# Reading the interface of a minibinder against an AraC effector-binding domain

The starting design is a 75-residue, three-helix minibinder against an AraC effector-binding domain-containing protein from Roseateles.

Target sequence: MPHVETLPAFELLGLSCRTSNAAEMDHQHPERARIGRLWQDFAGSGLQGDVFGAYFDYADRHHADYRVLAGIRAPHSAEERKVNAGATTDRRLQVPAGRYLVFEAQGTLPEALIQTWGEVWAYFEQPGAPERAYGVDLERYLGPGHVQICIGLKD

Starting design: MSEDQYQFKVIILIAAVASYIQDRGFSPEEIEEIFKEHYKVKDEIEELYENGELTHEKFVKKFKKLFRKIDRKFR

In silico complex, binder last:
């Protein structure tokens, strides 16, 4: 069962692109899918840290295009900044403070993560589901067997 | 390569494969085949790590090869 968590504001640093669910799922135009390529670019970026995926800048909720970031929590210490100084990045993203509905993906990855996204979509299709903020939605990679999907809720 | 650096690379591989599958609307059979390729590459990376041979450059090479392979097969 998902749970509500209040998060403070924090910053992500990474690589970003603009896409849509229609473009990502278009079997006739596979070159339009961008999120997988974004993570390929992230793998070569030189970034190291706490890994996040983020979904933001929604043009019209889930119906239109949005931006995705593959990145890390922005470095805090001089050591973290030094480790990441040569990395290829194109975006800093402020994650707003607020309430998030958190879904836990635990066990064998990537399978559990894919299943958990299915749960997220089903959850928000139900009558009476809480309203989404459509600010920033997160994948928090806590380890090789644990990811949290955090969906921003309206106040 | 440190344990933390190795774990980071495993996490990146997981994130990329999951994102690839979610973006493409694959059938269950196609997803299973992509999982097999994922685990093959993960095992190769793990072997290099255990032998003290894993570098960032080798990881990126194997990572890109995986996605070229599955793109070619499932485009």
């Amino acid at each position: 069962m998902p749970h509500v968590e209040t998060l403070p504001a924090f910053e992500l640093l990474g690589l970003s692109c603009r896409t849509s669910n229609a473009a990502e799922m278009d079997h006739q135009h596979p070159e339009r899918a961008r999120i997988g390529r974004l993570w390929q670019d992230f793998a070569g970026s030189g970034l190291q840290g706490d890994v996040f995926g983020a979904y933001f800048d929604y043009a019209d909720r889930h119906h239109a295009d949005y931006r995705v970031l593959a990145g890390i929590r922005a470095p805090h210490s001089a050591e973290e900044r030094k480790v990441n100084a040569g990395a290829t990045t194109d975006r800093r993203l402020q994650v707003p403070a607020g309430r998030y509905l958190v879904f836990e993906a635990q066990g064998t990855l990537p399978e559990a993560l894919i299943q958990t996204w299915g749960e997220v979509w089903a959850y928000f299709e139900q009558p009476g589901a809480p309203e989404r903020a459509y600010g920033v939605d997160l994948e928090r990679y806590l380890g090789p067997g644990h990811v949290q999907i955090c969906i921003g809720l309206k106040d | 390569m440190s344990e933390d650096q190795y774990q980071f690379k495993v996490i990146i591989l997981i994130a990329a494969v999951a994102s690839y599958i979610q973006d493409r609307g694959f059938s269950p059979e196609e997803i299973e085949e992509i999982f097999k390729e994922h685990y093959k590459v993960k095992d190769e990376i793990e072997e290099l790590y255990e032998n003290g041979e894993l570098t960032h450059e080798k990881f990126v090479k194997k990572f890109k090869k995986l996605f070229r392979k599955i793109d070619r097969k499932f485009r």

Binder helix 1 supplies most of the interface, lying across target Trp39, Val51, Trp117 and Tyr141. Helix 2 meets the target around Pro110 and Glu111, and helix 3 rests near target Gln40 and Ala43. All structures and outcomes here are computed, not measured at the bench. Each mutant is made from and compared with the reference, the best design so far.

## 1. F35Y

What does adding a hydroxyl to binder Phe35, in helix 2, do?

Result: Predicted affinity falls. Phe35 lies against target Pro110, Glu111 and Ile114. The hydroxyl may suit this largely nonpolar patch poorly, but the mutant cannot be placed reliably enough to tell.

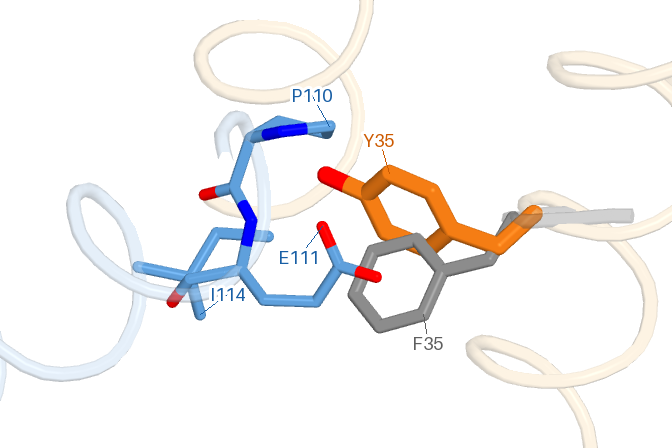
F35Y overlaid on the reference pose, with the old side chain gray, the new one orange and target Pro110, Glu111 and Ile114 blue. Dashes in these pictures mark polar contacts in a single prediction; some don't hold up in repeat predictions, and the text doesn't count them.

## 2. Q22K

How does lysine compare with glutamine at binder position 22, in helix 1?

Result: Predicted affinity rises sharply, and this mutant becomes the reference. Lys22 keeps glutamine's contact with target Trp117 and also reaches Tyr55, while binder Gln7 meets target Pro144. A long, positively charged side chain plausibly suits the aromatic rings and nearby target Glu139.

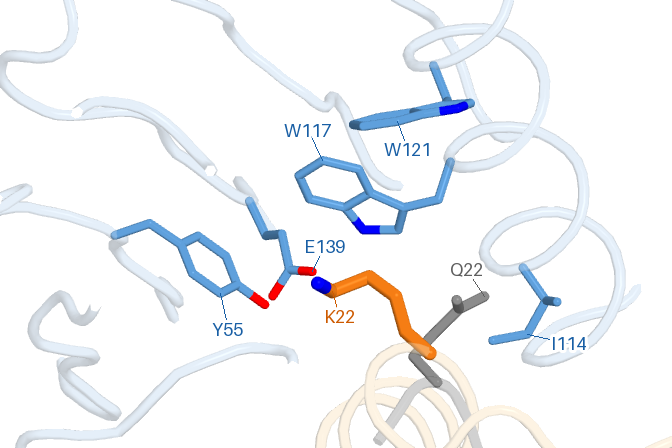
Q22K with target Tyr55, Trp117 and Glu139.

## 3. A15E

What happens when binder Ala15, midway along helix 1, becomes glutamate?

Result: Predicted affinity decreases. Like alanine, glutamate touches target Trp39 and Tyr141, but it brings a negative charge close to target Glu139, which probably repels it. Binder Arg24 also loses contact with target Ala33.

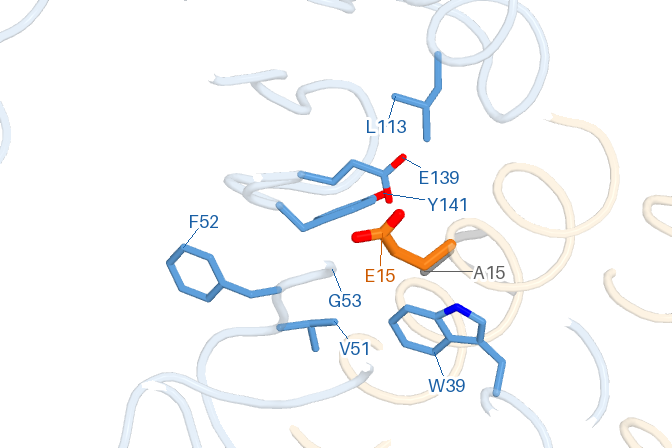
A15E with target Trp39, Glu139 and Tyr141.

## 4. K22M, F35G, F59I

How does the binder fare with one change in each helix?

Result: The mutant underperforms badly in silico, with no dependable binding pose. In the reference, Lys22 meets target Tyr55 and Trp117, Phe35 meets target Pro110 and Glu111, and Phe59 grazes target Ala43. A charge and two rings disappear together, so their effects cannot be separated.

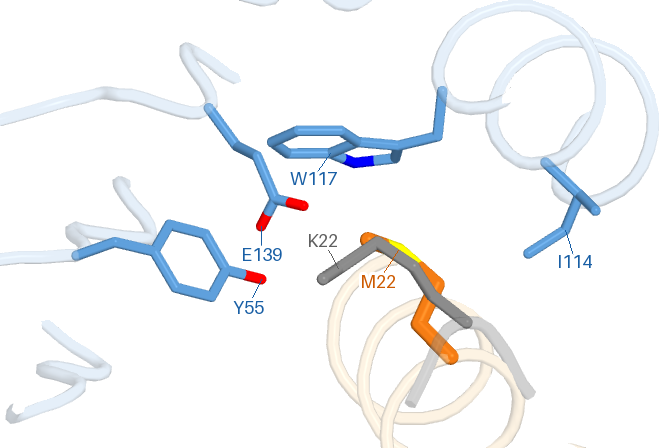
K22M overlaid on the reference pose, with target Tyr55, Trp117 and Glu139.

## 5. A15M

What does a long, uncharged methionine do in place of binder Ala15?

Result: Predicted affinity is much lower. Met15 still touches target Trp39 but trades Tyr141 for Glu139. Binder Gln7 and Ile11 both lose target Pro144, and Ile11 also loses Gly143, suggesting that the extra bulk displaces helix 1.

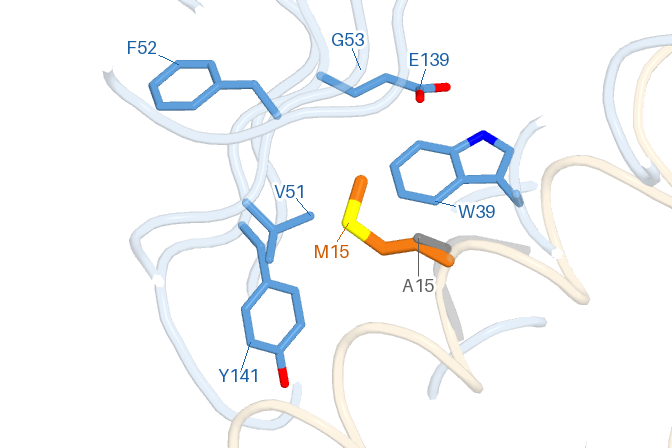
A15M with target Trp39, Glu139 and Tyr141.

## 6. I14M, K22P, L54W

What follows from placing methionine and proline in helix 1 and tryptophan in a binder loop?

Result: These changes are predicted to destabilize the complex greatly, and its arrangement becomes uncertain. Binder Ile14 normally contacts target Leu109, Pro110 and Pro144, whereas binder Leu54 has no lasting partner. Proline removes the charge of Lys22 and may distort the helix, though it is not tested alone.

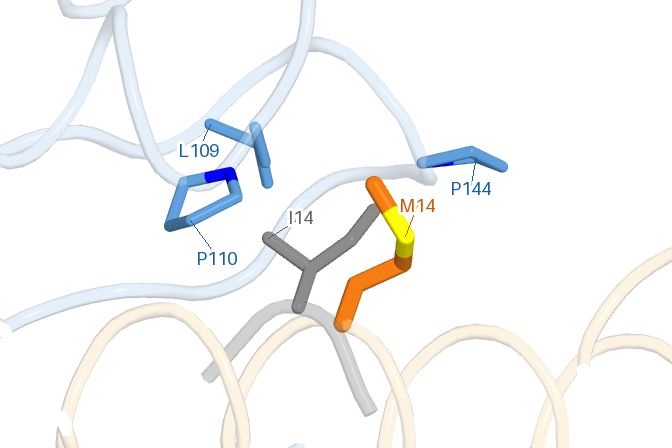
I14M with target Leu109, Pro110 and Pro144.

## 7. F35L

How does leucine compare with the ring of binder Phe35?

Result: Predicted affinity is about the same, and the reference keeps Phe35. Both side chains contact target Pro110 and Glu111, so a nonpolar group seems sufficient without being aromatic.

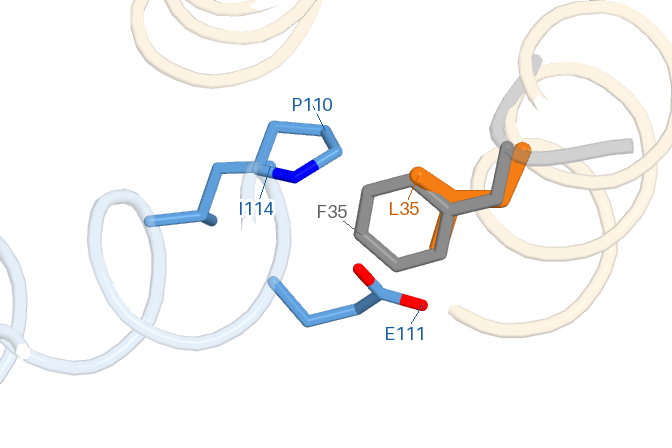
F35L with target Pro110, Glu111 and Ile114.

## 8. A15L

What happens with branched, nonpolar leucine at binder position 15?

Result: Predicted affinity falls steeply, and no reliable pose emerges. Glutamate, methionine and leucine all trail alanine, which suggests that the space beside target Trp39 and Tyr141 fits little more than a methyl group.

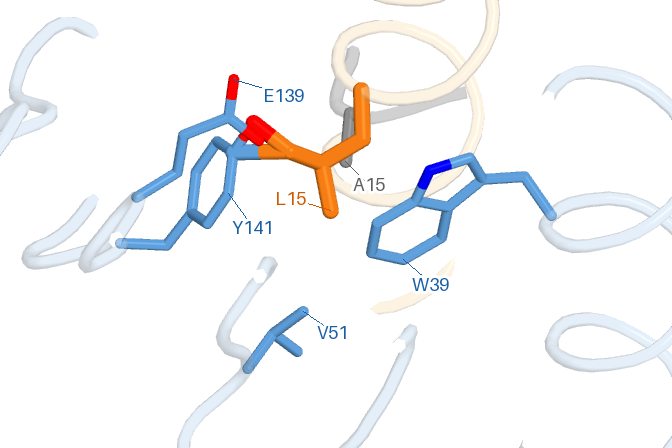
A15L with target Trp39, Val51 and Tyr141.

## 9. F59E

What does an acidic residue do in place of binder Phe59, in helix 3?

Result: Predicted affinity decreases greatly, leaving the pose unresolved. Phe59 only brushes target Ala43, so that contact hardly explains the outcome. The ring may instead support the binder's own fold.

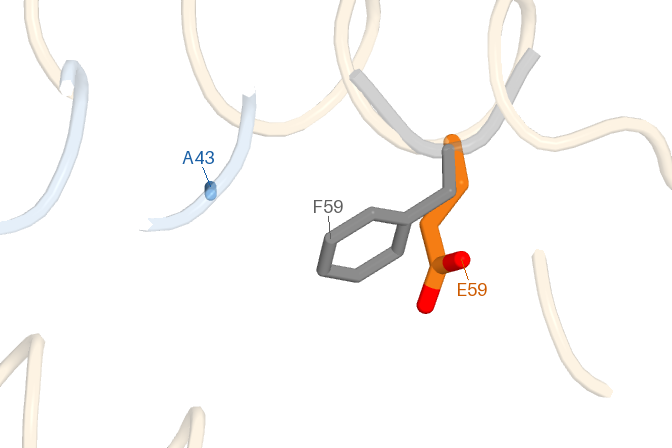
F59E overlaid on the reference pose, with target Ala43.

## 10. D23S

How does serine compare with binder Asp23, near the end of helix 1?

Result: Predicted affinity increases greatly, and D23S joins Q22K in the reference. Asp23 sits against target Glu24 and makes a backbone hydrogen bond with target Met25. Serine instead hydrogen-bonds to Glu24, probably also relieving repulsion between the acids. New hydrogen bonds link binder Lys22 to target Tyr55 and binder Arg75 to target His27.

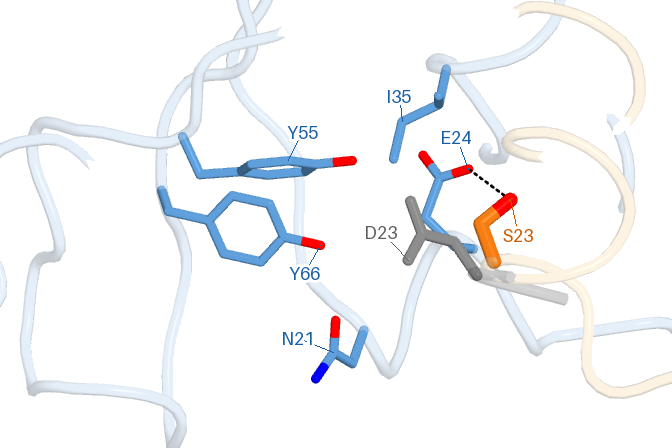
D23S with target Glu24, Ile35 and Tyr55.

## 11. F63L

What happens when binder Phe63, in helix 3, becomes leucine?

Result: Predicted affinity holds roughly steady, and the reference stays as it is. Leucine keeps the contact with target Gln40 but gives up Trp39 and Ala43, so the ring's extra reach appears dispensable.

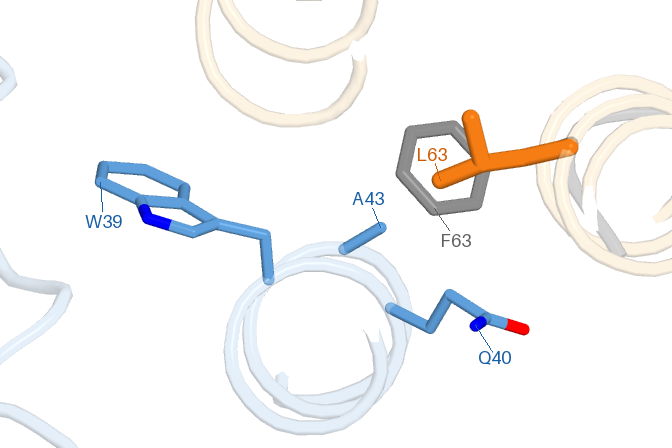
F63L with target Trp39, Gln40 and Ala43.

## 12. I11A

What does shortening binder Ile11, in helix 1, to alanine do?

Result: The change is predicted to destabilize the complex strongly. Isoleucine nestles among target Val51, Tyr141, Gly143 and Pro144, while alanine reaches only Val51, probably leaving a nonpolar hollow unfilled. Binder Arg24 also loses its contacts with target Glu24 and Ala33.

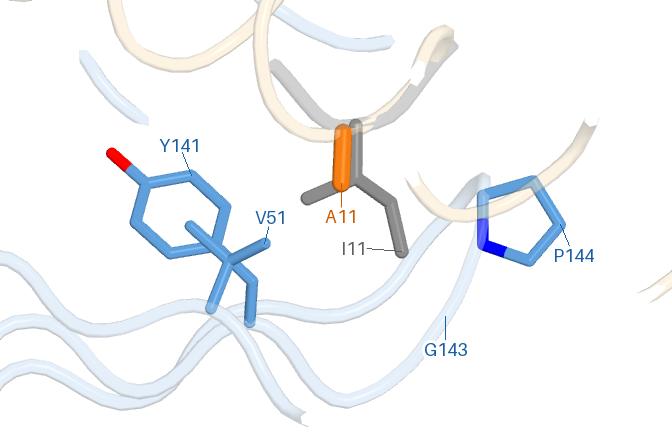
I11A with target Val51, Tyr141, Gly143 and Pro144.

## 13. F8P, I11V, F26P

How does the binder fare with proline and valine in helix 1 and another proline in the following loop?

Result: Predicted affinity is lower. Binder Val11 keeps isoleucine's partners, but Pro8 gives up the target patch spanning Phe42 to Val51, and Pro26 leaves target His27. The hydrogen bonds from binder Lys22 and Arg75 also disappear. The prolines are plausible causes, but neither is isolated.

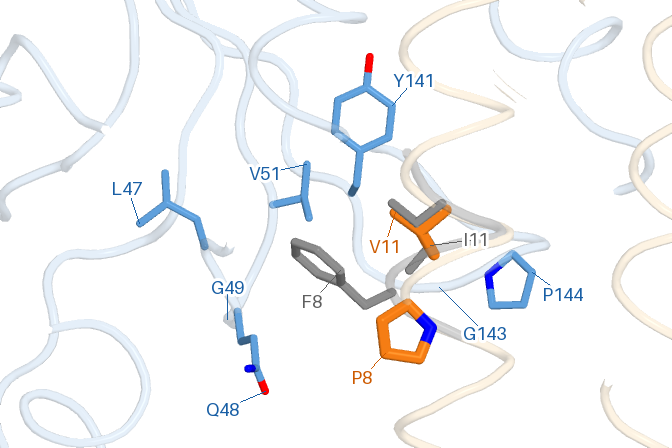
I11V and F8P with target Leu47, Val51, Tyr141 and Pro144.

## 14. I12V, I21Y, G25T

What comes of replacing two helix 1 isoleucines and a loop glycine?

Result: This mutant underperforms by a wide margin in silico and cannot be positioned with confidence. In the reference, Ile12 meets target Phe42 and Ala43, Ile21 meets target Ile114, and Gly25 skims target Met25 and His27. Altered packing or a stiffer loop could be responsible.

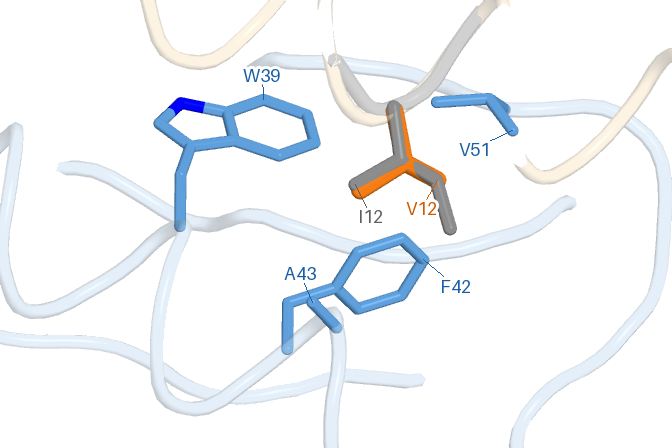
I12V with target Trp39, Phe42 and Ala43.

## 15. F67Y

What does a hydroxyl do on binder Phe67, in helix 3?

Result: Predicted affinity falls sharply. Either ring rests on target Gln40, so the local contact offers no explanation. Farther away, binder Ser19 gains packing against target Trp39, but binder Arg24, Phe26 and Arg75 each lose an interaction with target His27, hinting at a shifted pose.

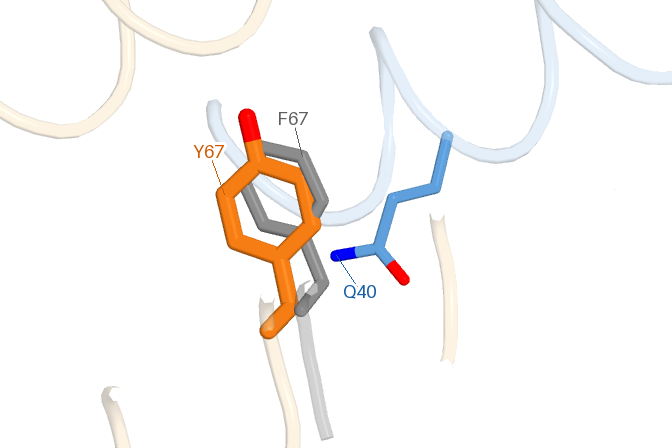
F67Y with target Gln40.

## 16. S23H

How does histidine compare with serine at binder position 23?

Result: Predicted affinity decreases. Histidine touches target Glu24 and Ile35 but lacks serine's hydrogen bond. Binder Arg75 loses its bond to target His27, although binder Val10 gains contact with target Pro144. With aspartate also behind serine, this site seems to prefer a small, neutral side chain.

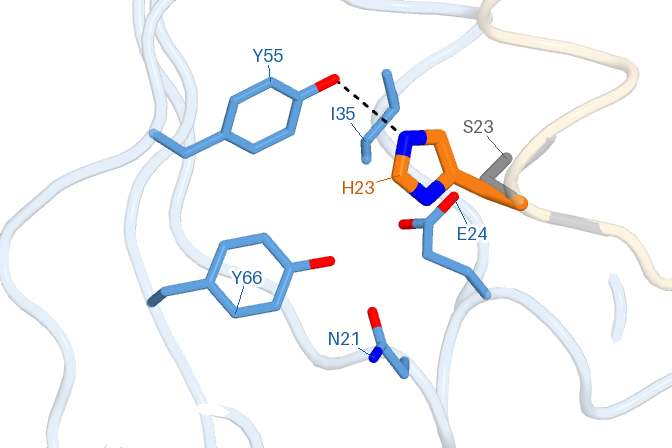
S23H with target Glu24, Ile35 and Tyr55.

## 17. V10A, A15Q, F35W

What happens when binder position 10 shrinks while positions 15 and 35 grow?

Result: Predicted affinity is far lower, and the binding geometry is unclear. In the reference, Val10 scarcely reaches target Pro144, and Phe35 covers target Pro110, Glu111 and Ile114. Crowding by glutamine near target Trp39 would match the other position 15 mutants, but all three changes may contribute.

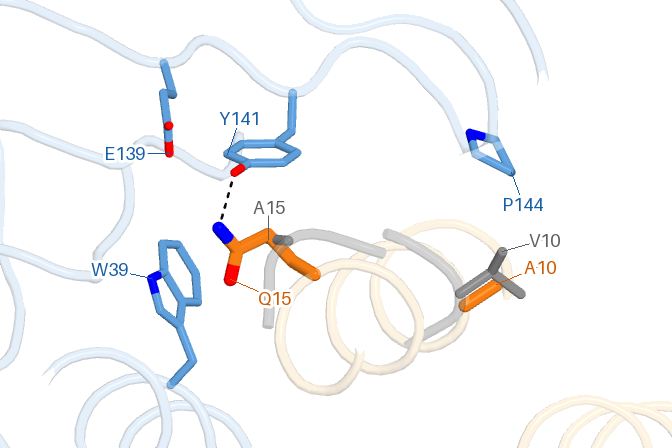
A15Q and V10A with target Trp39, Tyr141 and Pro144.

## 18. F8N, F35L, F63L

How does the binder fare when three phenylalanines become an asparagine and two leucines?

Result: The mutant outperforms the reference in silico, and all three changes are carried forward. Binder Asn8 exchanges broad nonpolar packing for a hydrogen bond to the backbone of target Gly49. Binder Leu35 keeps target Pro110 and Glu111 but not Ile114, while Leu63 makes only glancing contact. Binder Ser19, Arg24 and Val60 gain packing against target Trp39, His27 and Gly44, respectively, and Ser23 loses its hydrogen bond to target Glu24. Each leucine is roughly neutral alone, which points toward Asn8, but no mutant isolates it.

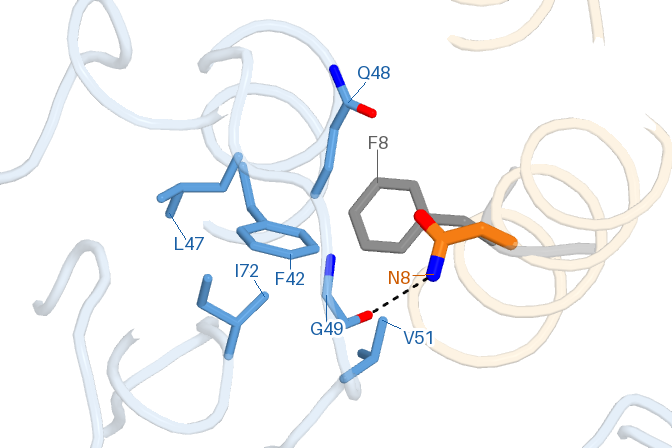
F8N with target Phe42, Gly49 and Val51.

## 19. I14V, R24I, Y39Q

What follows from shortening binder Ile14, making Arg24 nonpolar and replacing Tyr39, in helix 2, with glutamine?

Result: Predicted affinity falls greatly. Binder Val14 loses target Pro144, and Ile24 keeps backbone hydrogen bonds but no longer packs against target His27. Binder Gln39 lacks tyrosine's hydrogen bonds to target Glu111 and the Leu109 backbone. Gains elsewhere, such as binder Val17 meeting target Pro110, apparently do not compensate, and each change's share is unknown.

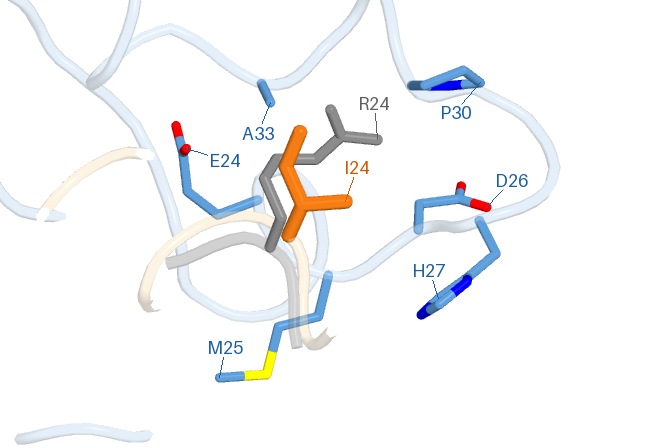
R24I with target Glu24, His27 and Ala33.

## What the predictions favor

The best design is mutant 18, carrying F8N, Q22K, D23S, F35L and F63L. Its interface is confidently modelled, and its predicted affinity is far higher than the starting design's.

Final design: MSEDQYQNKVIILIAAVASYIKSRGFSPEEIEEILKEHYKVKDEIEELYENGELTHEKFVKKLKKLFRKIDRKFR

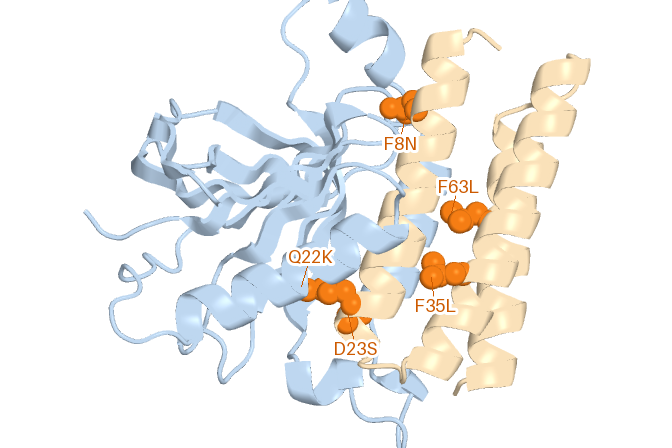
The whole final complex, with the target pale blue, the binder pale orange and side chains that differ from the start as orange spheres.

Binder helix 1 carries the interface. The predictions favor a branched nonpolar residue at position 11 against target Val51 and Tyr141, and alanine at 15 beside target Trp39. They also favor lysine at 22 by target Tyr55 and Trp117, and small, neutral serine at 23 next to target Glu24. Leucine suffices at binder positions 35 and 63, and in that company asparagine suits position 8. Binder Ile12, Ile14, Ile21, Arg24 and Tyr39 look worth keeping for their packing or hydrogen bonds, though they are changed only in combinations.

The predictions argue against larger side chains at binder position 15, alanine at 11, aspartate or histidine at 23, tyrosine at 35 or 67, and glutamate at 59.